A minibinder against a DUF309 protein

The surface that the binder covered was mostly helical, with a hydrophobic patch bordered by arginines. It belonged to a DUF309 domain-containing protein from unclassified Caldilineaceae, and the binder, 87 residues long, lay across it with several strands and loops.

The target sequence: MPDGGLDPLSADAAEGVRLFNAGRYHAQHEAFEDAWNAEPRPVREMYQGILQIGLAFLQLQNRNRPGSIKMFGRGVPRLRPLPDVVQGVQIRRFLSESLQVFQALSDAGRRPNWSSLERDLPSVHVTEPG

The starting binder: SEIERIIEKAAEKLKKKYSKGEDYAMMVDYKGTIFMIILEEDKKDENGERILTLYHLFTDGSEKLVFKTSSVDEVLKELEKQLEKLN

In silico complex, binder last:
Amino acid sequence: MPDGGLDPLSADAAEGVRLFNAGRYHAQHEAFEDAWNAEPRPVREMYQGILQIGLAFLQLQNRNRPGSIKMFGRGVPRLRPLPDVVQGVQIRRFLSESLQVFQALSDAGRRPNWSSLERDLPSVHVTEPG
Amino acid sequence: SEIERIIEKAAEKLKKKYSKGEDYAMMVDYKGTIFMIILEEDKKDENGERILTLYHLFTDGSEKLVFKTSSVDEVLKELEKQLEKLN
Repeated sequence: MPDGGLDPLSADAAEGVRLFNAGRYHAQHEAFEDAWNAEPRPVREMYQGILQIGLAFLQLQNRNRPGSIKMFGRGVPRLRPLPDVVQGVQIRRFLSESLQVFQALSDAGRRPNWSSLERDLPSVHVTEPG
Repeated sequence: SEIERIIEKAAEKLKKKYSKGEDYAMMVDYKGTIFMIILEEDKKDENGERILTLYHLFTDGSEKLVFKTSSVDEVLKELEKQLEKLN
């Protein structure tokens, strides 16, 4: 568990999750970047990993296959070493579902069914504190 | 072995995509270390052979080019070598 990983999400990180789940992938990147800038502890790397996956989804919406693959390649390794749940975020679930999108995008080659891929983009799931 | 299974699965996918002239990218996660192989339809060497590139993806979001070749078998041998170093 990274230092800070047992704390609640910051206000900026919670806003990042809300925007991510609304499909607002550019705006979520800005909110998570603000959270990252304000967080000196190792848990800040979770914010970078999530925002990079969100940017992979943005590139997918822009029909930019190489750009999407590149952003997956940045975000996935940042999330991989994290515990299953960090600040209430279900990291293992998010990483698993995001890798399914990566694999579908890769298997489709240069002419994916973009509408189908966009329809099935995963959300960030947060467990509410008891 | 787990490495043999990884290489066999990768070989099946890469050979199929290579022969069909199709783009492909795959991630390999072994003991938490992530590698990526990229096969792009429009990238060819001087002899017109398709290019495969092997990357090591680091947890800080950086990447290192490990190997570049026009041979599926060569990229798989290099991947196997990289995975064996982690044992």

Every structure and binding change here came from computation, and none from measurement. Each design was built on the baseline, meaning the best binder so far, and compared with it.

The first design carried p.Arg50Met, at a binder loop position with no steady target contact. Of the two, baseline and variant, the better predicted binder was the variant, which became the baseline. The methionine made no steady contact either. Shedding a positive charge may have suited an arginine-rich target, but the contacts offered no explanation.

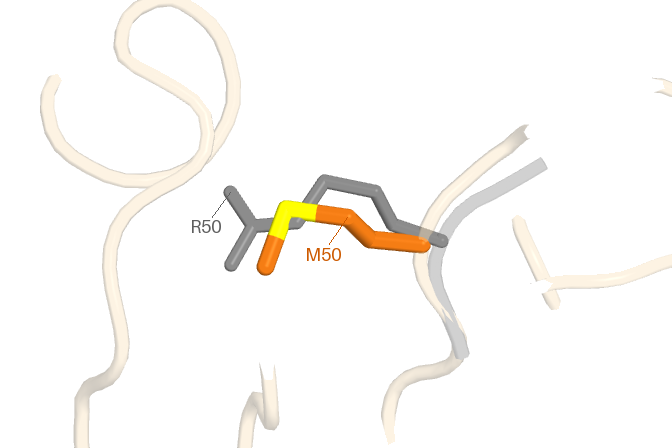
The p.Arg50Met site, with no target residue near enough to draw; close-ups show old side chains in gray, new ones in orange and target residues in blue. The close-ups each come from a single predicted structure, whose polar contacts are dashed; the text follows the consensus of the predictions, so the two can differ.

Next came p.Tyr24Thr with p.Gly61Tyr. On the binder's first strand, Tyr24 hydrogen-bonded to target Gln103 and Asp107 and lay against Ser106; on its fourth, Gly61 grazed target Arg74 and Arg78. The predicted outcome, against the baseline, was a large loss. Tyr61 reached target Gln48, Gln52 and Arg74, but Thr24 made only glancing contact, and binder Asp23 and Ala25 lost bonds to target Arg110 and Ser106, respectively. Threonine may have been too short, though either mutation could have been responsible.

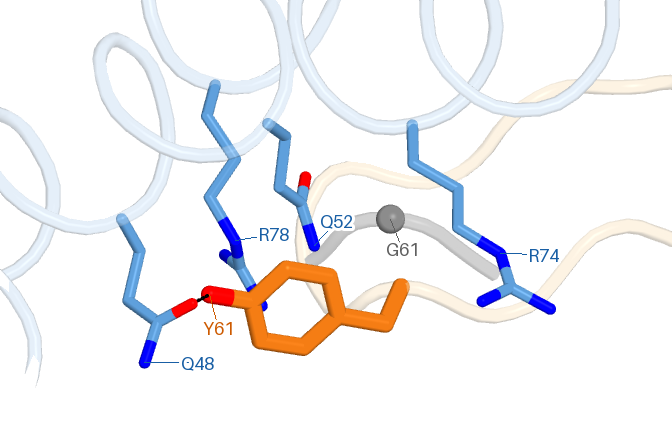
The p.Gly61Tyr site with target Gln48, Gln52, Arg74 and Arg78.

Then p.Gly61Asp alone replaced that same glycine beside the target's arginines. By the model's reckoning, this was a far weaker binder than the baseline. It could not be placed reliably on the target, so no contacts explained the result.

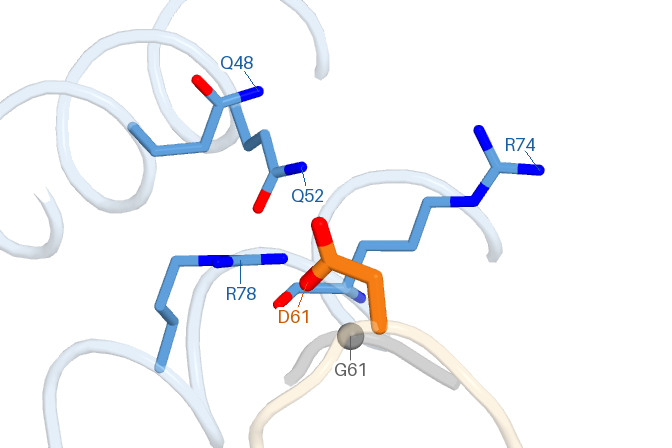
The p.Gly61Asp variant laid onto the earlier design's pose, with target Gln48, Gln52, Arg74 and Arg78.

Another design paired p.Gly61Asp with p.Lys16Glu, at a position in the binder's first helix that had no steady target contact. The pair improved predicted affinity, and both mutations were carried forward. Asp61 now formed a salt bridge with target Arg78, hydrogen-bonded to Gln52 and rested against Arg74, while Glu16 stayed clear of the target. The extra negative charge may have helped near so many arginines, but the contacts did not show why the aspartate fared well only with Glu16.

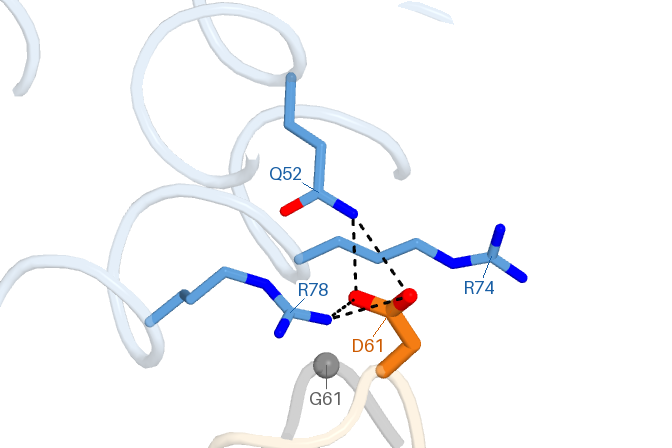
The p.Gly61Asp site with target Gln52, Arg74 and Arg78.

The next design combined p.Met26Ile, p.Met27His and p.Asp60Pro. Binder Met27, on the first strand, sat against target Phe72, Val76 and Phe102, while Met26 brushed Phe102 and the loop residue Asp60 brushed Arg78. Between this variant and the baseline, the model favored the baseline by far. No dependable pose emerged. A polar histidine might have suited the hydrophobic patch poorly, but its effect could not be separated from the others.

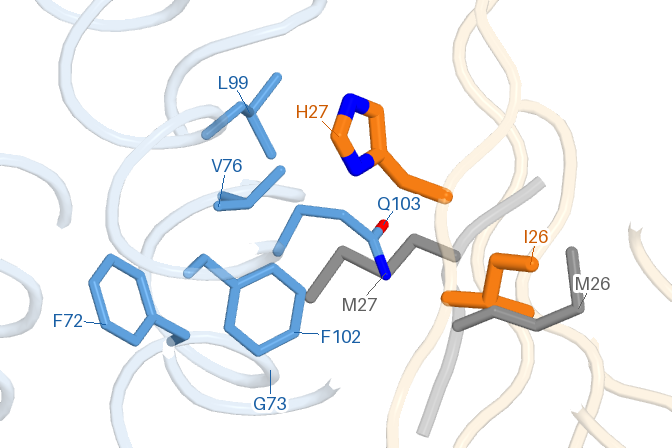
The p.Met27His and p.Met26Ile sites with target Phe72, Val76, Leu99 and Phe102.

Then came p.Lys9Asn in the first helix, p.His56Gln on the third strand and p.Glu63Lys on the fourth, none replacing a steady target contact. The computed outcome was a gain over the baseline, and all three were kept. The new residues also stayed off the target. Binder Tyr24 regained a hydrogen bond to target Asp107, so the effect was presumably indirect, and no single mutation could claim it.

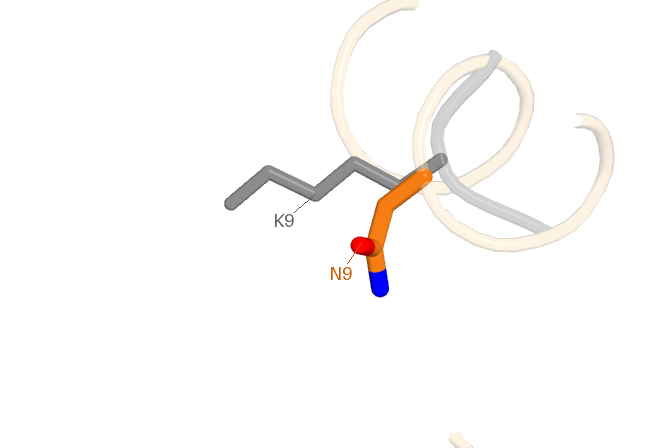
The p.Lys9Asn site, with no target residue near enough to draw.

In the binder's loops, p.Asp23Thr and p.Glu41Trp were tested together. Asp23 had salt bridges to target Arg65 and Arg110, and Glu41 had one to Arg110. The model rated this variant about as good as the baseline, which stayed. Thr23 leaned on Arg65 and Trp41 on Arg110. Arginine offers a flat face and a hydrocarbon stem as well as a charge, so packing may have made up for the missing salt bridges.

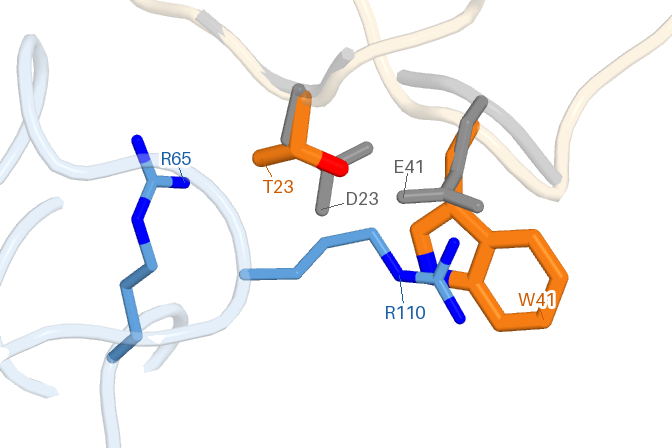
The p.Asp23Thr and p.Glu41Trp sites with target Arg65 and Arg110.

On the second strand, p.Ile34Pro replaced a side chain nestled against target Val76, Pro77 and Arg80. This mutation weakened predicted affinity. Pro34 touched only Pro77, and binder Thr59 came away from target Pro81. Proline has less reach and lacks the backbone hydrogen used to pair strands, so both packing and sheet probably suffered.

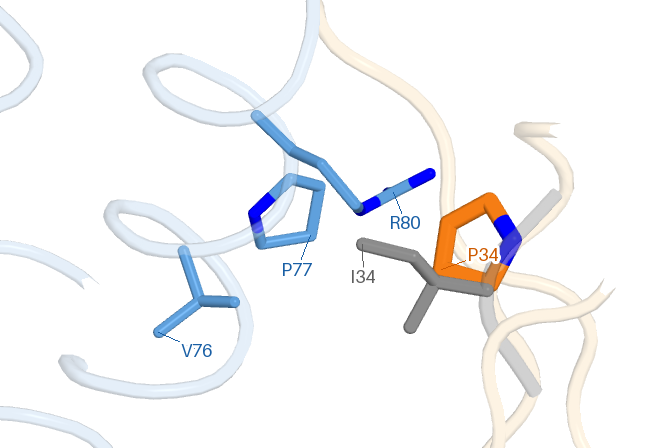
The p.Ile34Pro site with target Val76, Pro77 and Arg80.

Another design brought together p.Met27Tyr, p.Gly32Ser and p.Asp61Glu. Met27 occupied the hydrophobic patch, the loop residue Gly32 skimmed target Arg80, and Asp61 engaged Gln52, Arg74 and Arg78. Of variant and baseline, the baseline was much the better predicted binder. The variant's placement was uncertain. A buried hydroxyl, a stiffer loop or an overlong acid could each have contributed.

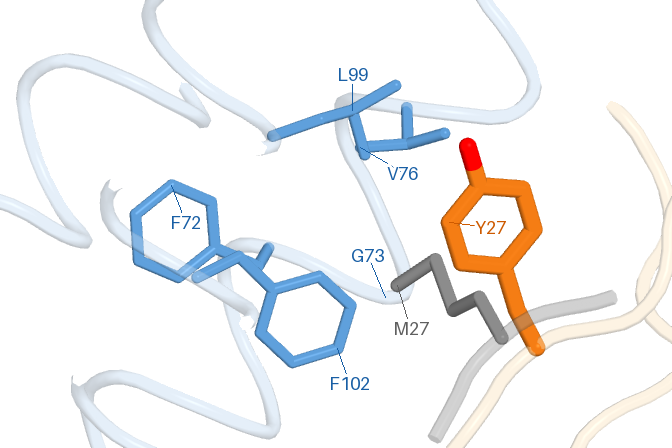
The p.Met27Tyr site with target Phe72, Gly73, Val76, Leu99 and Phe102.

Next, p.Met27Pro replaced the same methionine on the patch, alongside p.Asp42Gln, at a loop residue that just reached target Arg110. Relative to the baseline, the modelled outcome was a large loss. Gln42 remained marginal, while Pro27 kept only target Phe102. Binder Ala25 lost its own contact with Phe102, and Asp23 its salt bridge to Arg65. Proline plausibly left the patch underfilled and distorted the strand, though it was not tested alone.

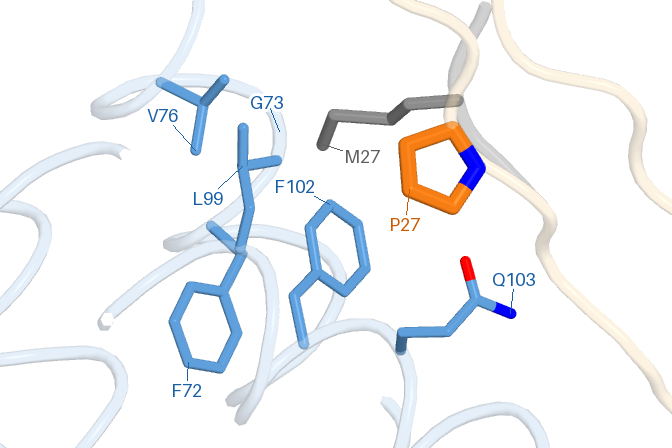
The p.Met27Pro site with target Phe72, Val76 and Phe102.

The following design joined p.Glu41Lys and p.Thr59Pro. Glu41 paired with target Arg110, while the loop residue Thr59 touched Pro81 and made a backbone hydrogen bond to Arg78. By the model's estimate, it bound about as well as the baseline, and it was not retained. Lys41 put like charges together, and binder Asp23 lost its bridge to target Arg65, but Pro59 kept the threonine's contacts and added Pro77. The effects may have cancelled, or each may have been small.

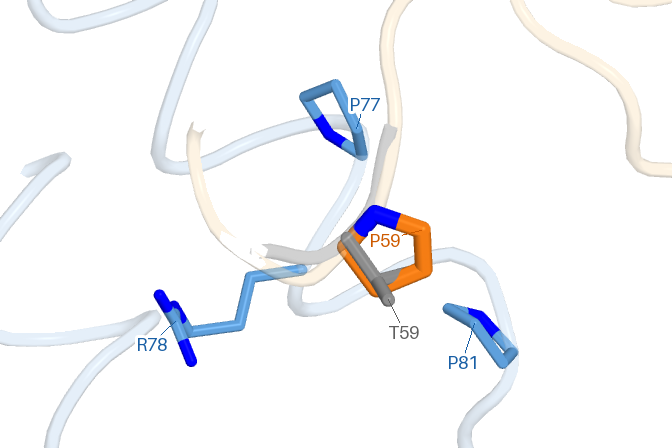
The p.Thr59Pro site with target Pro77, Arg78 and Pro81.

Then p.Tyr24Phe, p.Asp29Glu and p.Asp61Thr went in together. Tyr24 hydrogen-bonded to target Gln103 and Asp107, Asp29 on the same strand paired with Arg80, and Asp61 paired with Arg78. The combination sharply weakened predicted affinity. Glu29 kept its salt bridge, whereas Thr61 held Arg78 by an uncharged hydrogen bond, and Phe24 kept only its packing against Ser106. The missing hydroxyl and the missing charge were the likeliest causes, although neither was isolated.

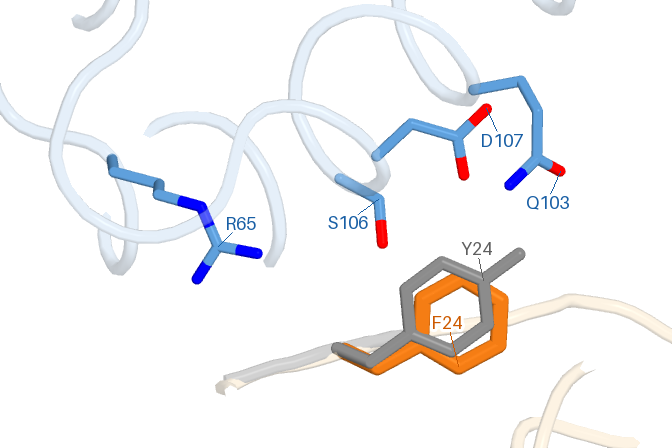
The p.Tyr24Phe site with target Gln103, Ser106 and Asp107.

With p.Met27Phe, the methionine against target Phe72, Val76 and Phe102 was changed on its own. Neither variant nor baseline was clearly the better predicted binder, so methionine stayed. Phe27 kept those partners and added Gly73 and Leu99. The patch apparently accepted a nonpolar ring without rewarding the wider contact.

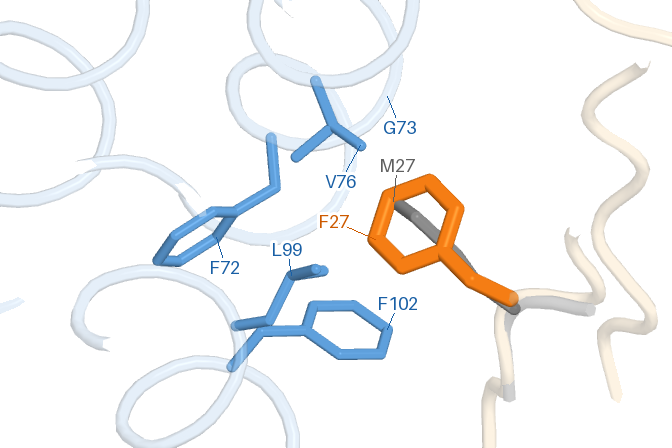
The p.Met27Phe site with target Phe72, Gly73, Val76, Leu99 and Phe102.

In the first helix, p.Lys17Arg replaced a lysine that lay against target Asp107 and hydrogen-bonded to its backbone. The computed outcome was a wash, leaving the baseline in place. Arginine made the same contacts, which suggested that either long, positive side chain could serve.

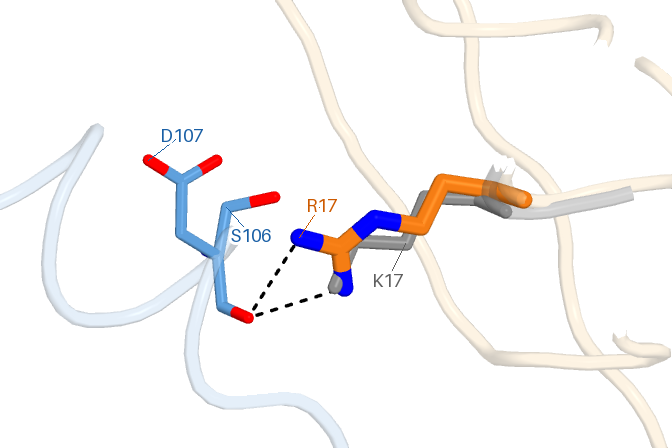
The p.Lys17Arg site with target Ser106 and Asp107.

The mutation p.Asp23Leu replaced the loop aspartate that bridged target Arg65 and Arg110. The model judged it roughly equal to the baseline, which again stayed. Leu23 rested on Arg65. Target Arg110 left binder Glu41, lay against Glu22 and hydrogen-bonded to the backbone of Lys20 and Gly21. Those new partners may have compensated for the lost charge pairing.

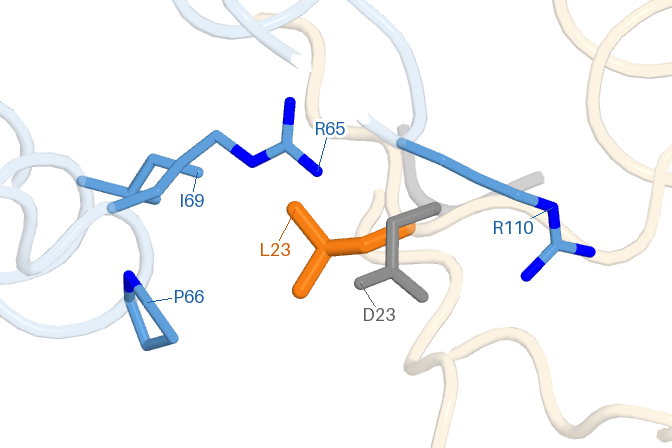
The p.Asp23Leu site with target Arg65, Pro66, Ile69 and Arg110.

Then p.Tyr24Ser and p.Met27Trp replaced the tyrosine bonded to target Gln103 and Asp107 and the methionine on the hydrophobic patch. Together they greatly weakened predicted affinity, and no trustworthy pose was found. Serine may have been too short, tryptophan too bulky, or both.

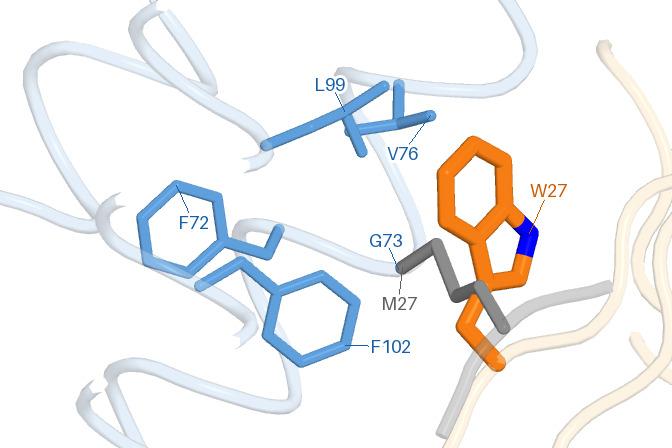
The p.Met27Trp site with target Phe72, Gly73, Val76, Leu99 and Phe102.

The best design overall carried p.Lys9Asn, p.Lys16Glu, p.Arg50Met, p.His56Gln, p.Gly61Asp and p.Glu63Lys. It was predicted to bind far better than the start, with a confidently modelled interface, although among its new residues only Asp61 touched the target steadily.

Its sequence: SEIERIIENAAEKLKEKYSKGEDYAMMVDYKGTIFMIILEEDKKDENGEMILTLYQLFTDDSKKLVFKTSSVDEVLKELEKQLEKLN

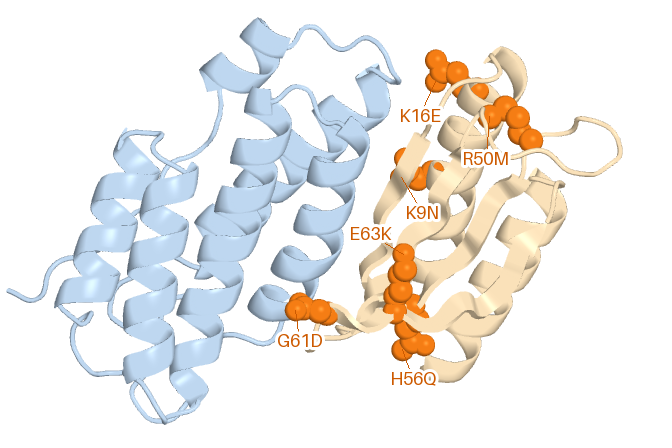
The final complex, with the target in pale blue, the binder in pale orange and side chains that differ from the start as orange spheres.

What did this target want from a binder? The predictions favored a nonpolar center: methionine or phenylalanine at binder position 27, against target Phe72, Val76 and Phe102, and isoleucine at 34, against Val76 and Pro77. Binder Ala25, Met36 and Leu57 completed that packing but were never varied. Around it, the best design kept Tyr24 for target Gln103 and Asp107, an acid at 29 for Arg80, and Asp61 for Arg78, the last favored only with Glu16 present. Position 17 accepted lysine or arginine, and loop positions 23, 41 and 59 tolerated quite different side chains.

The predictions argued against proline at strand position 34. More tentatively, because those mutations came with others, they argued against replacing Tyr24 and against histidine, tyrosine, tryptophan or proline at 27. They also favored attention to residues away from the interface, since every improved design included such a change.